The target was an archaeal KaiC-like domain-containing protein.

Target sequence: MANVLIDGLKERISNSITANQSIGILLPGSNYSEFVEAMFERIHDKPEEAWVYVTISKPYDTLVKQYGLLSELRNIRFIDCISRAAGITKTDPNVTFVESPTMLEKLGLEIMNIFKKVDEKTEKYLIIDSLTNLIIYNDPEIVTEFFYHIINRARAREIHTISLAIEDEGLESYLNRLIYLNDKILKVRDSFI

Starting minibinder sequence: MRFFFDVSSDEDRKAFLRYYRDSYKQYQKFAKDNPDDRPLGRFLFRLLDNKFRRYLKSFLLRR

Structure prediction before any mutation:
């Protein structure tokens, strides 16, 4: 069952990200693991692409332990916004650490600095995991302005943007406003099979 | 998390000022290397500057 769900999600992701410059993913918490696994499989399938994964939802170490495929990926770099704030001091050459999820100014700089080093002809992708976590740690109006600037700069630099909005009952109005800044919205449902 | 720093602590005060200085240097480098990203750069600098001004206000109002 998990493999069939993952294959279906991977196909939807692949079709959507090639067709759209920015996409928002409305994602039930129960589907998070399957979605992220499908994302890593899609990244693995296209080693010529360059990916930046911003994690605010989980420490990088947690993602590595949970998703074995991650250790095999060579075309992805991480920006980890939560480990240092949680007291985790482990380092990794593939990870840029931002000391707190409230340091959006550093996050924005690091995103652009990583992509500056990528060859102009390389297809570039940015994942934000997640918008939900950003509005937990920051003023929603500040997150909205930040995300607007990130999407617009990414569009100008031909960087594809994939932003996760993990569903949360108390944050629906904020998440809806953020996700509508994208060109396309993909709603993931519990009934994939 | 708001500030990680206790404004009454010398160690936290020094760490915050070091963070601001290092972040400002990173912003200057970003602006130099990325002139086409000026709207984003101005926004990111405004966020940094607002945090610094809030810190200074907290420090000056401490009793």
């Amino acid at each position: 069952m998990a493999n069939v769900l993952i294959d279906g999600l991977k196909e939807r992701i692949s079709n959507s990200i090639t067709a759209n410059q920015s996409i928002g993913i409305l994602l039930p918490g129960s589907n998070y693991s399957e979605f992220v696994e499908a994302m890593f499989e899609r990244i693995h399938d296209k080693p010529e692409e360059a990916w930046v994964y911003v994690t605010i939802s989980k420490p990088y170490d947690t993602l590595v332990k949970q998703y074995g495929l991650l250790s095999e990926l060579r075309n992805i770099r991480f920006i980890d916004c939560i480990s240092r704030a949680a007291g985790i001091t482990k380092t990794d050459p593939n990870v840029t650490f931002v000391e707190s999820p409230t340091m959006l100014e550093k996050l924005g700089l690091e995103i652009m600095n990583i992509f500056k080093k990528v060859d102009e002809k390389t297809e570039k992708y940015l994942i934000i995991d997640s918008l939900t976590n950003l509005i937990i740690y920051n003023d929603p109006e500040i997150v909205t302005e930040f995300f607007y600037h990130i999407i617009n700069r990414a569009r100008a630099r031909e960087i594809h943007t994939i932003s996760l909005a993990i569903e949360d009952e108390g944050l629906e109005s904020y998440l809806n406003r953020l996700i509508y800044l994208n060109d396309k919205i993909l709603k993931v449902r519990d009934s994939f099979i | 998390m708001r500030f990680f720093f206790d404004v009454s602590s010398d160690e936290d005060r020094k760490a915050f000022l070091r963070y601001y200085r290092d972040s400002y240097k990173q912003y200057q480098k970003f602006a130099k290397d990325n002139p086409d990203d000026r709207p984003l750069g101005r926004f990111l600098f405004r966020l940094l500057d607002n945090k610094f001004r809030r810190y200074l206000k907290s420090f000056l109002l401490r009793r």

All structures, and every verdict on whether binding rose, fell or held, were computed rather than measured.

The first trial, D33Q + L47W + K51I, gave a poorer predicted binder than the starting design, the initial reference. No reliable pose emerged. The substitutions removed the charges that paired binder Asp33 with target Lys116 and binder Lys51 with target Glu105, and put a bulky indole where Leu47 had met the target's Leu104 and Ile142. Any of these could have hurt.

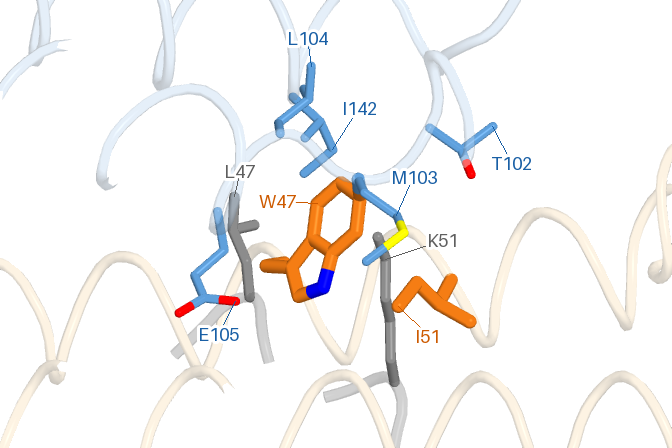
L47W and K51I near target Thr102, Leu104, Glu105 and Ile142, with old side chains gray, new ones orange and target residues blue. Each close-up shows one of several predicted models, with close polar atoms joined by dashes; only those that persist from model to model count as bonds in the text.

F4V + F43L + L48I was predicted to bind more weakly, with its placement uncertain. Binder Phe4 had rested on target Ala85, Glu99 and Ser100, Phe43 on target Glu145, Phe146 and His149, and Leu48 on target Glu105. All three positions stayed hydrophobic, suggesting that size or shape mattered too.

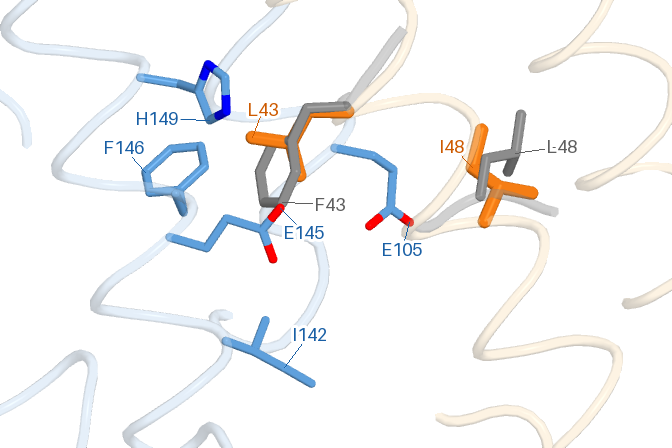
F43L and L48I beside target Glu105, Glu145, Phe146 and His149.

D36N + R46K + L48R also made a poorer predicted binder and could not be placed confidently. Binder Asp36 had hydrogen-bonded to target Arg153 through backbone, and Arg46 had paired with target Glu145. Removing an acid and adding an arginine may have been unwelcome near the target's basic residues.

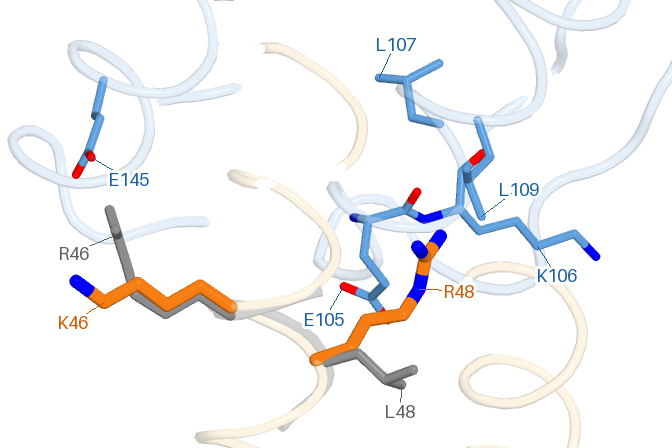
L48R and R46K laid onto the earlier pose, with target Glu105, Lys106, Leu109 and Glu145.

S23I, in the binder's first helix, produced a better predicted binder and became the reference. Serine had made no lasting contact, whereas isoleucine lay against target Lys106, which binder Tyr19 now reached as well. Lysine's long aliphatic stem probably offered a surface for the larger, nonpolar side chain.

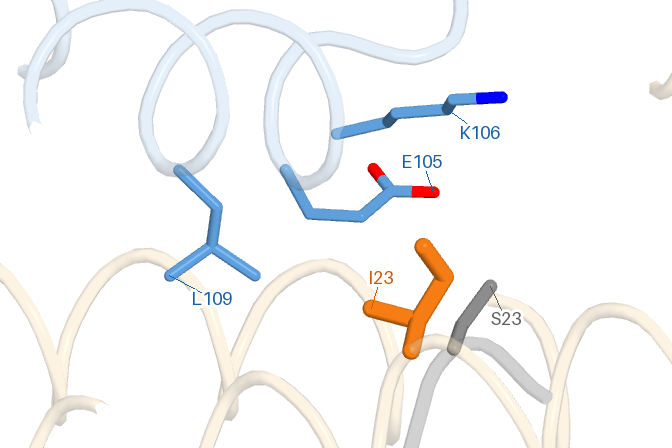
S23I with target Glu105, Lys106 and Leu109.

With Y27T + D36E + K51R, the design was predicted to bind much more tightly, and all three were carried forward. Thr27 settled against target Leu109, which tyrosine had only grazed. The longer Glu36 kept the backbone hydrogen bond and added a salt bridge to target Arg153. Arg51 retained lysine's links to target Glu105 and the Thr102 backbone while shifting its packing to Met103. Elsewhere, binder Ile23 reached target Leu109 and Gln26 bonded to target Asn113, though Asn34 released target Arg157. Longer reach with unchanged charge may have helped, but no substitution was tested alone.

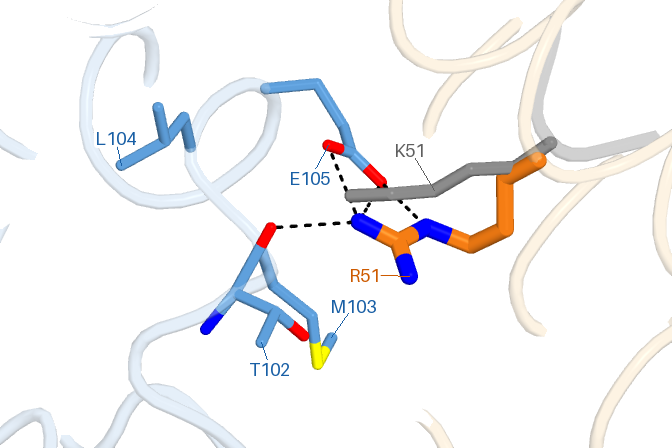
K51R with target Thr102, Met103, Leu104 and Glu105.

R2M + F4H + L40P yielded a far poorer predicted binder with no dependable pose. Binder Arg2 and Phe4 had made little contact in the reference, but Leu40 had nestled among target Met112, His149 and Arg153. Proline was the likeliest culprit, since it offers less packing surface and could distort the second helix.

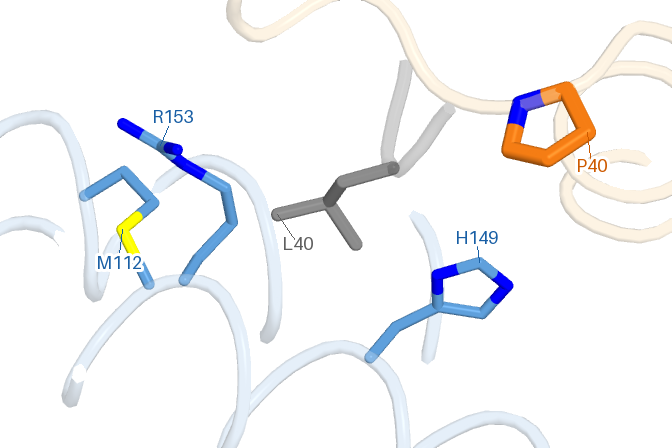
L40P laid onto the earlier pose, with target Met112, His149 and Arg153.

F3L + F5Y + F30Y was predicted to bind more weakly. Binder positions 3 and 5 stayed clear of the target, and Tyr30 covered target Leu109 and Met112 as phenylalanine had. Binder Ile23 and Thr27 lost target Leu109 and Gln26 lost target Asn113, while Asn34 and Glu36 gained target Arg157. These mixed shifts did not identify a cause.

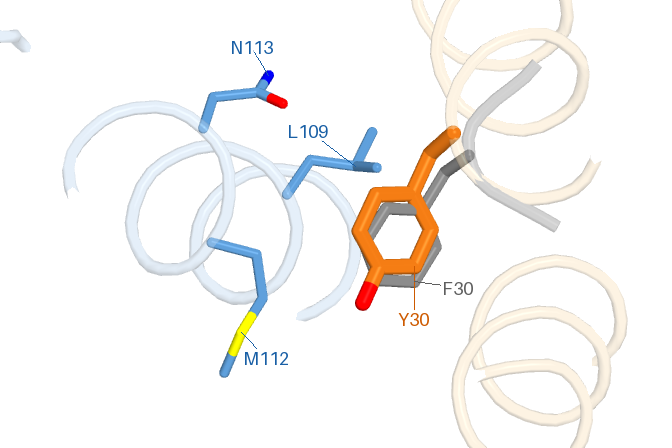
F30Y against target Leu109, Met112 and Asn113.

M1F + F4Q + F43I made a much poorer predicted binder. Phe1 kept methionine's contact with target Tyr137, and position 4 remained peripheral. Ile43 still met target Glu145 and His149 but no longer Phe146, so the missing aromatic ring plausibly contributed. Among other changes, binder Glu36 traded its salt bridge with target Arg153 for one with Arg157.

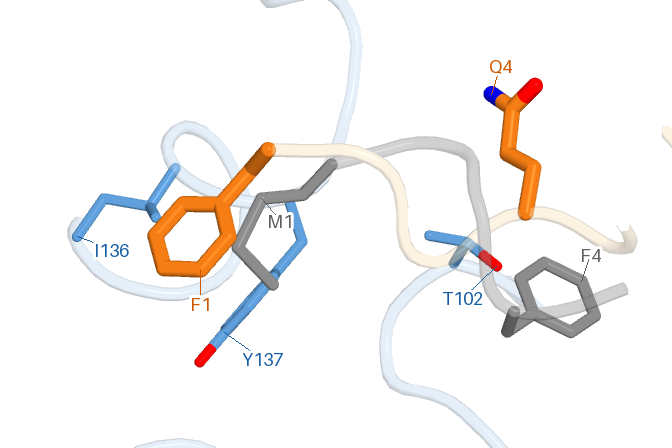
M1F and F4Q near target Thr102, Ile136 and Tyr137, with the old binder laid onto the new pose.

The L40Q + L44N + R46I variant was predicted to bind far more weakly, and its position was unresolved. Binder Leu44 had sat among target Glu105, Gly108, Leu109 and Phe146. Replacing it and Leu40 with amides presumably spoiled the hydrophobic center of the interface, while Ile46 could not preserve the salt bridge to target Glu145.

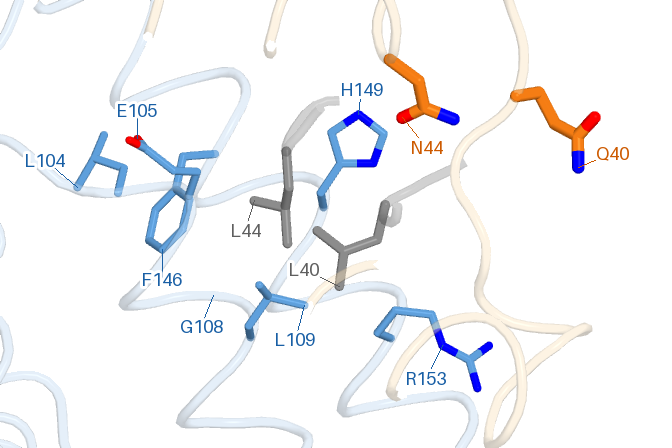
L44N and L40Q laid onto the earlier pose, with target Gly108, Leu109, Phe146, His149 and Arg153.

E36D + P39S + L44V likewise gave a much poorer predicted binder without a trustworthy pose. Binder Pro39 had only brushed target His149. Returning to aspartate shortened the acid that had paired with target Arg153, and valine, though nonpolar, may have been too short to fill Leu44's site.

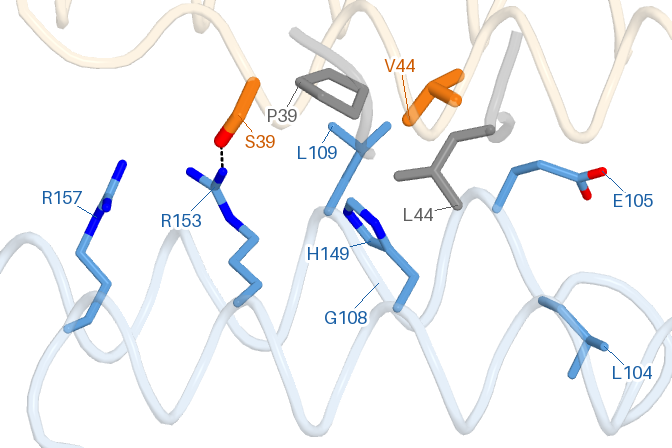
L44V and P39S with target Glu105, Gly108, Leu109 and His149.

For Y19F + D33E + P39H, the prediction was much weaker binding. Glu33 preserved the salt bridge to target Lys116, and position 39 still skimmed target His149. Phe19, however, held only target Met103, giving up tyrosine's hydrogen bond to Glu105 and its packing on Glu105 and Lys106. That pointed to the hydroxyl as an anchor, although binder Ile23, Gln26 and Thr27 also lost contacts.

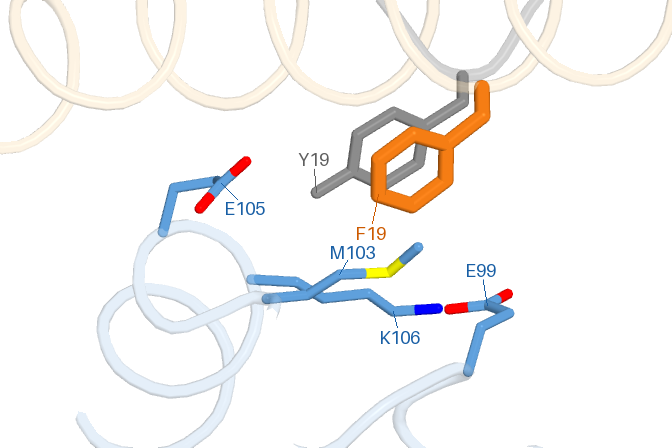
Y19F near target Glu99, Met103, Glu105 and Lys106.

F3L + G41A + Y55F was a better predicted binder and replaced the reference. Where Phe3 had made no steady contact, Leu3 formed backbone hydrogen bonds with target Ser100 and Thr102 and lay against Thr102 and Tyr137. Binder Phe5 also reached target Thr102. Ala41 and Phe55 stayed off the target, though alanine may have steadied the second helix. F3L had not engaged this loop in the earlier F3L + F5Y + F30Y trial, so its effect seemed to depend on context. The contacts of binder Ile23, Gln26 and Thr27 with target Leu109 and Asn113 disappeared here too, suggesting they were dispensable.

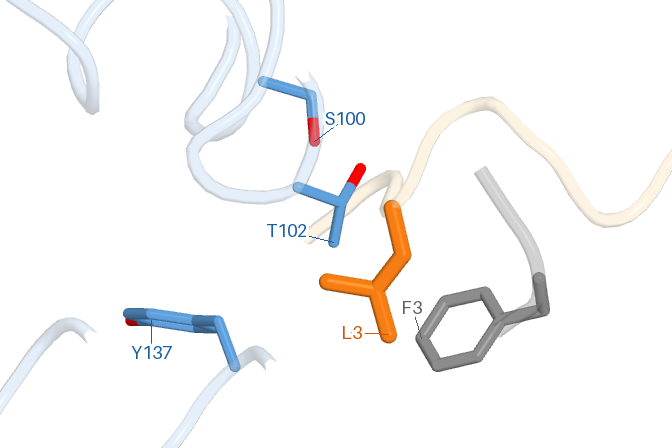
F3L with target Ser100, Thr102 and Tyr137, with the old binder laid onto the new pose.

L47F alone was predicted to bind far more weakly. The ring kept leucine's contacts with target Glu105 and Ile142 and added Leu104, while binder Phe5 slipped off target Thr102. These small changes did not explain so large a drop. Crowding was one possibility, consistent with the earlier tryptophan variant.

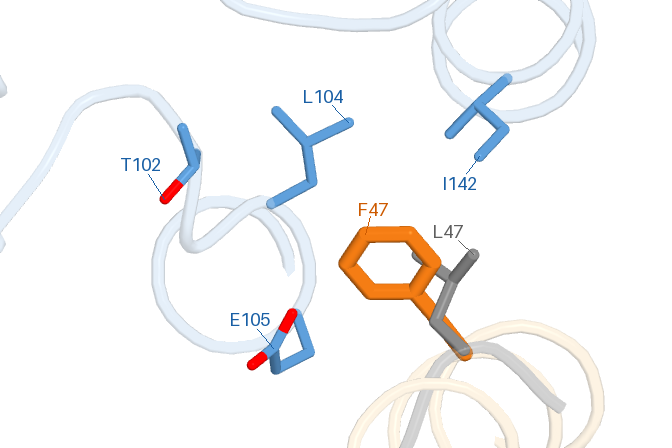
L47F among target Thr102, Leu104, Glu105 and Ile142.

F30H + F43K + L48R resulted in a far poorer predicted binder that lacked a convincing pose. Polar or charged groups replaced binder Phe30 over target Leu109 and Met112, Phe43 over target Phe146, and Leu48 beside target Glu105. Potential salt bridges to target Glu105 and Glu145 apparently could not replace that nonpolar packing.

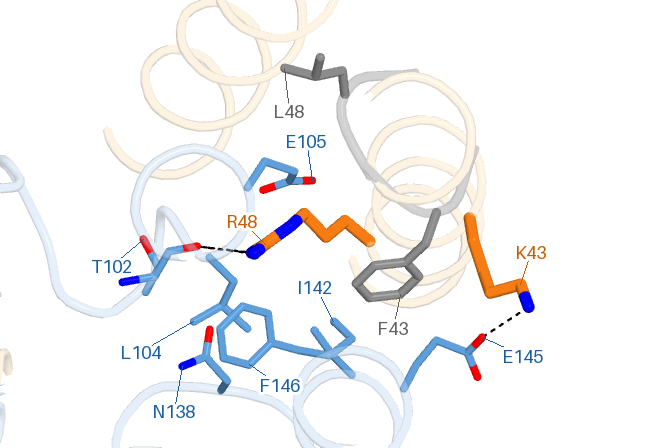
F43K and L48R near target Glu105, Ile142, Glu145 and Phe146.

S9D + F30Y + S58A was predicted to bind more tightly and became the reference. Asp9 and Ala58 made no persistent target contact, and Tyr30 again covered target Leu109 and Met112. Binder Leu3 gained target Pro101 and Leu47 regained target Leu104, while a few other packing contacts lapsed, leaving the improvement without a clear explanation. With F3L and F30Y now both accepted, suspicion for their earlier setback fell on F5Y, though it was never isolated.

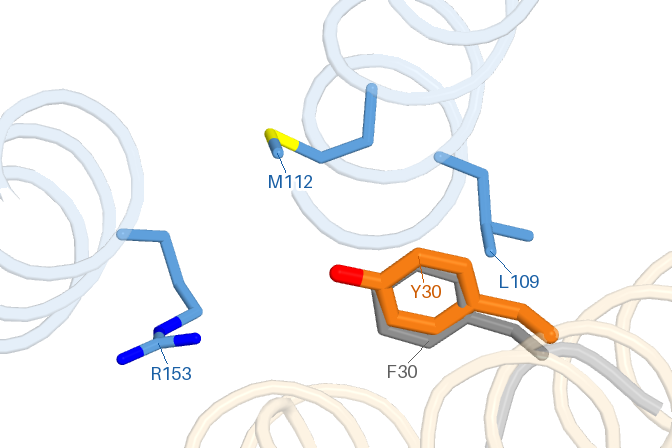
F30Y with target Leu109, Met112 and Arg153.

This design was the best overall, a far better predicted binder than the start, with a confidently modelled interface. It carried F3L + S9D + S23I + Y27T + F30Y + D36E + G41A + K51R + Y55F + S58A.

Final sequence: MRLFFDVSDDEDRKAFLRYYRDIYKQTQKYAKDNPEDRPLARFLFRLLDNRFRRFLKAFLLRR

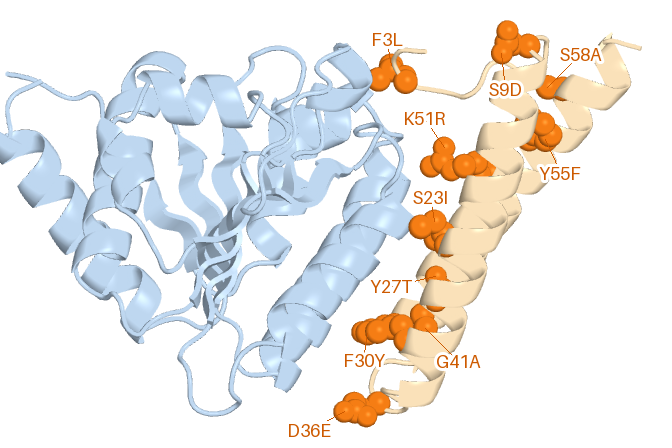
The final complex, with the target pale blue, the binder pale orange and side chains differing from the start as orange spheres.

Overall, the predictions favored a hydrophobic helical face on the binder: leucines at 40, 44, 47 and 48 and Phe43, covering the target's Leu104, Glu105, Leu109, Ile142, Phe146 and His149. On the binder's first helix, they favored Tyr19 bonding to target Glu105, Ile23 against target Lys106, and phenylalanine or tyrosine at 30 over target Leu109 and Met112. Around the rim, binder acids at 33, 36 and 37 suited target Lys116, Arg153 and Arg157, and arginines at 46 and 51 suited target Glu145 and Glu105. Binder Leu3 added a backbone grip on the target loop at Ser100 and Thr102.

The predictions disfavored an aromatic ring at binder position 47. Less certainly, because those substitutions came in groups, they argued against smaller, β-branched or polar residues on the hydrophobic face, proline at 40, removing the rim's charges, and losing Tyr19's hydroxyl.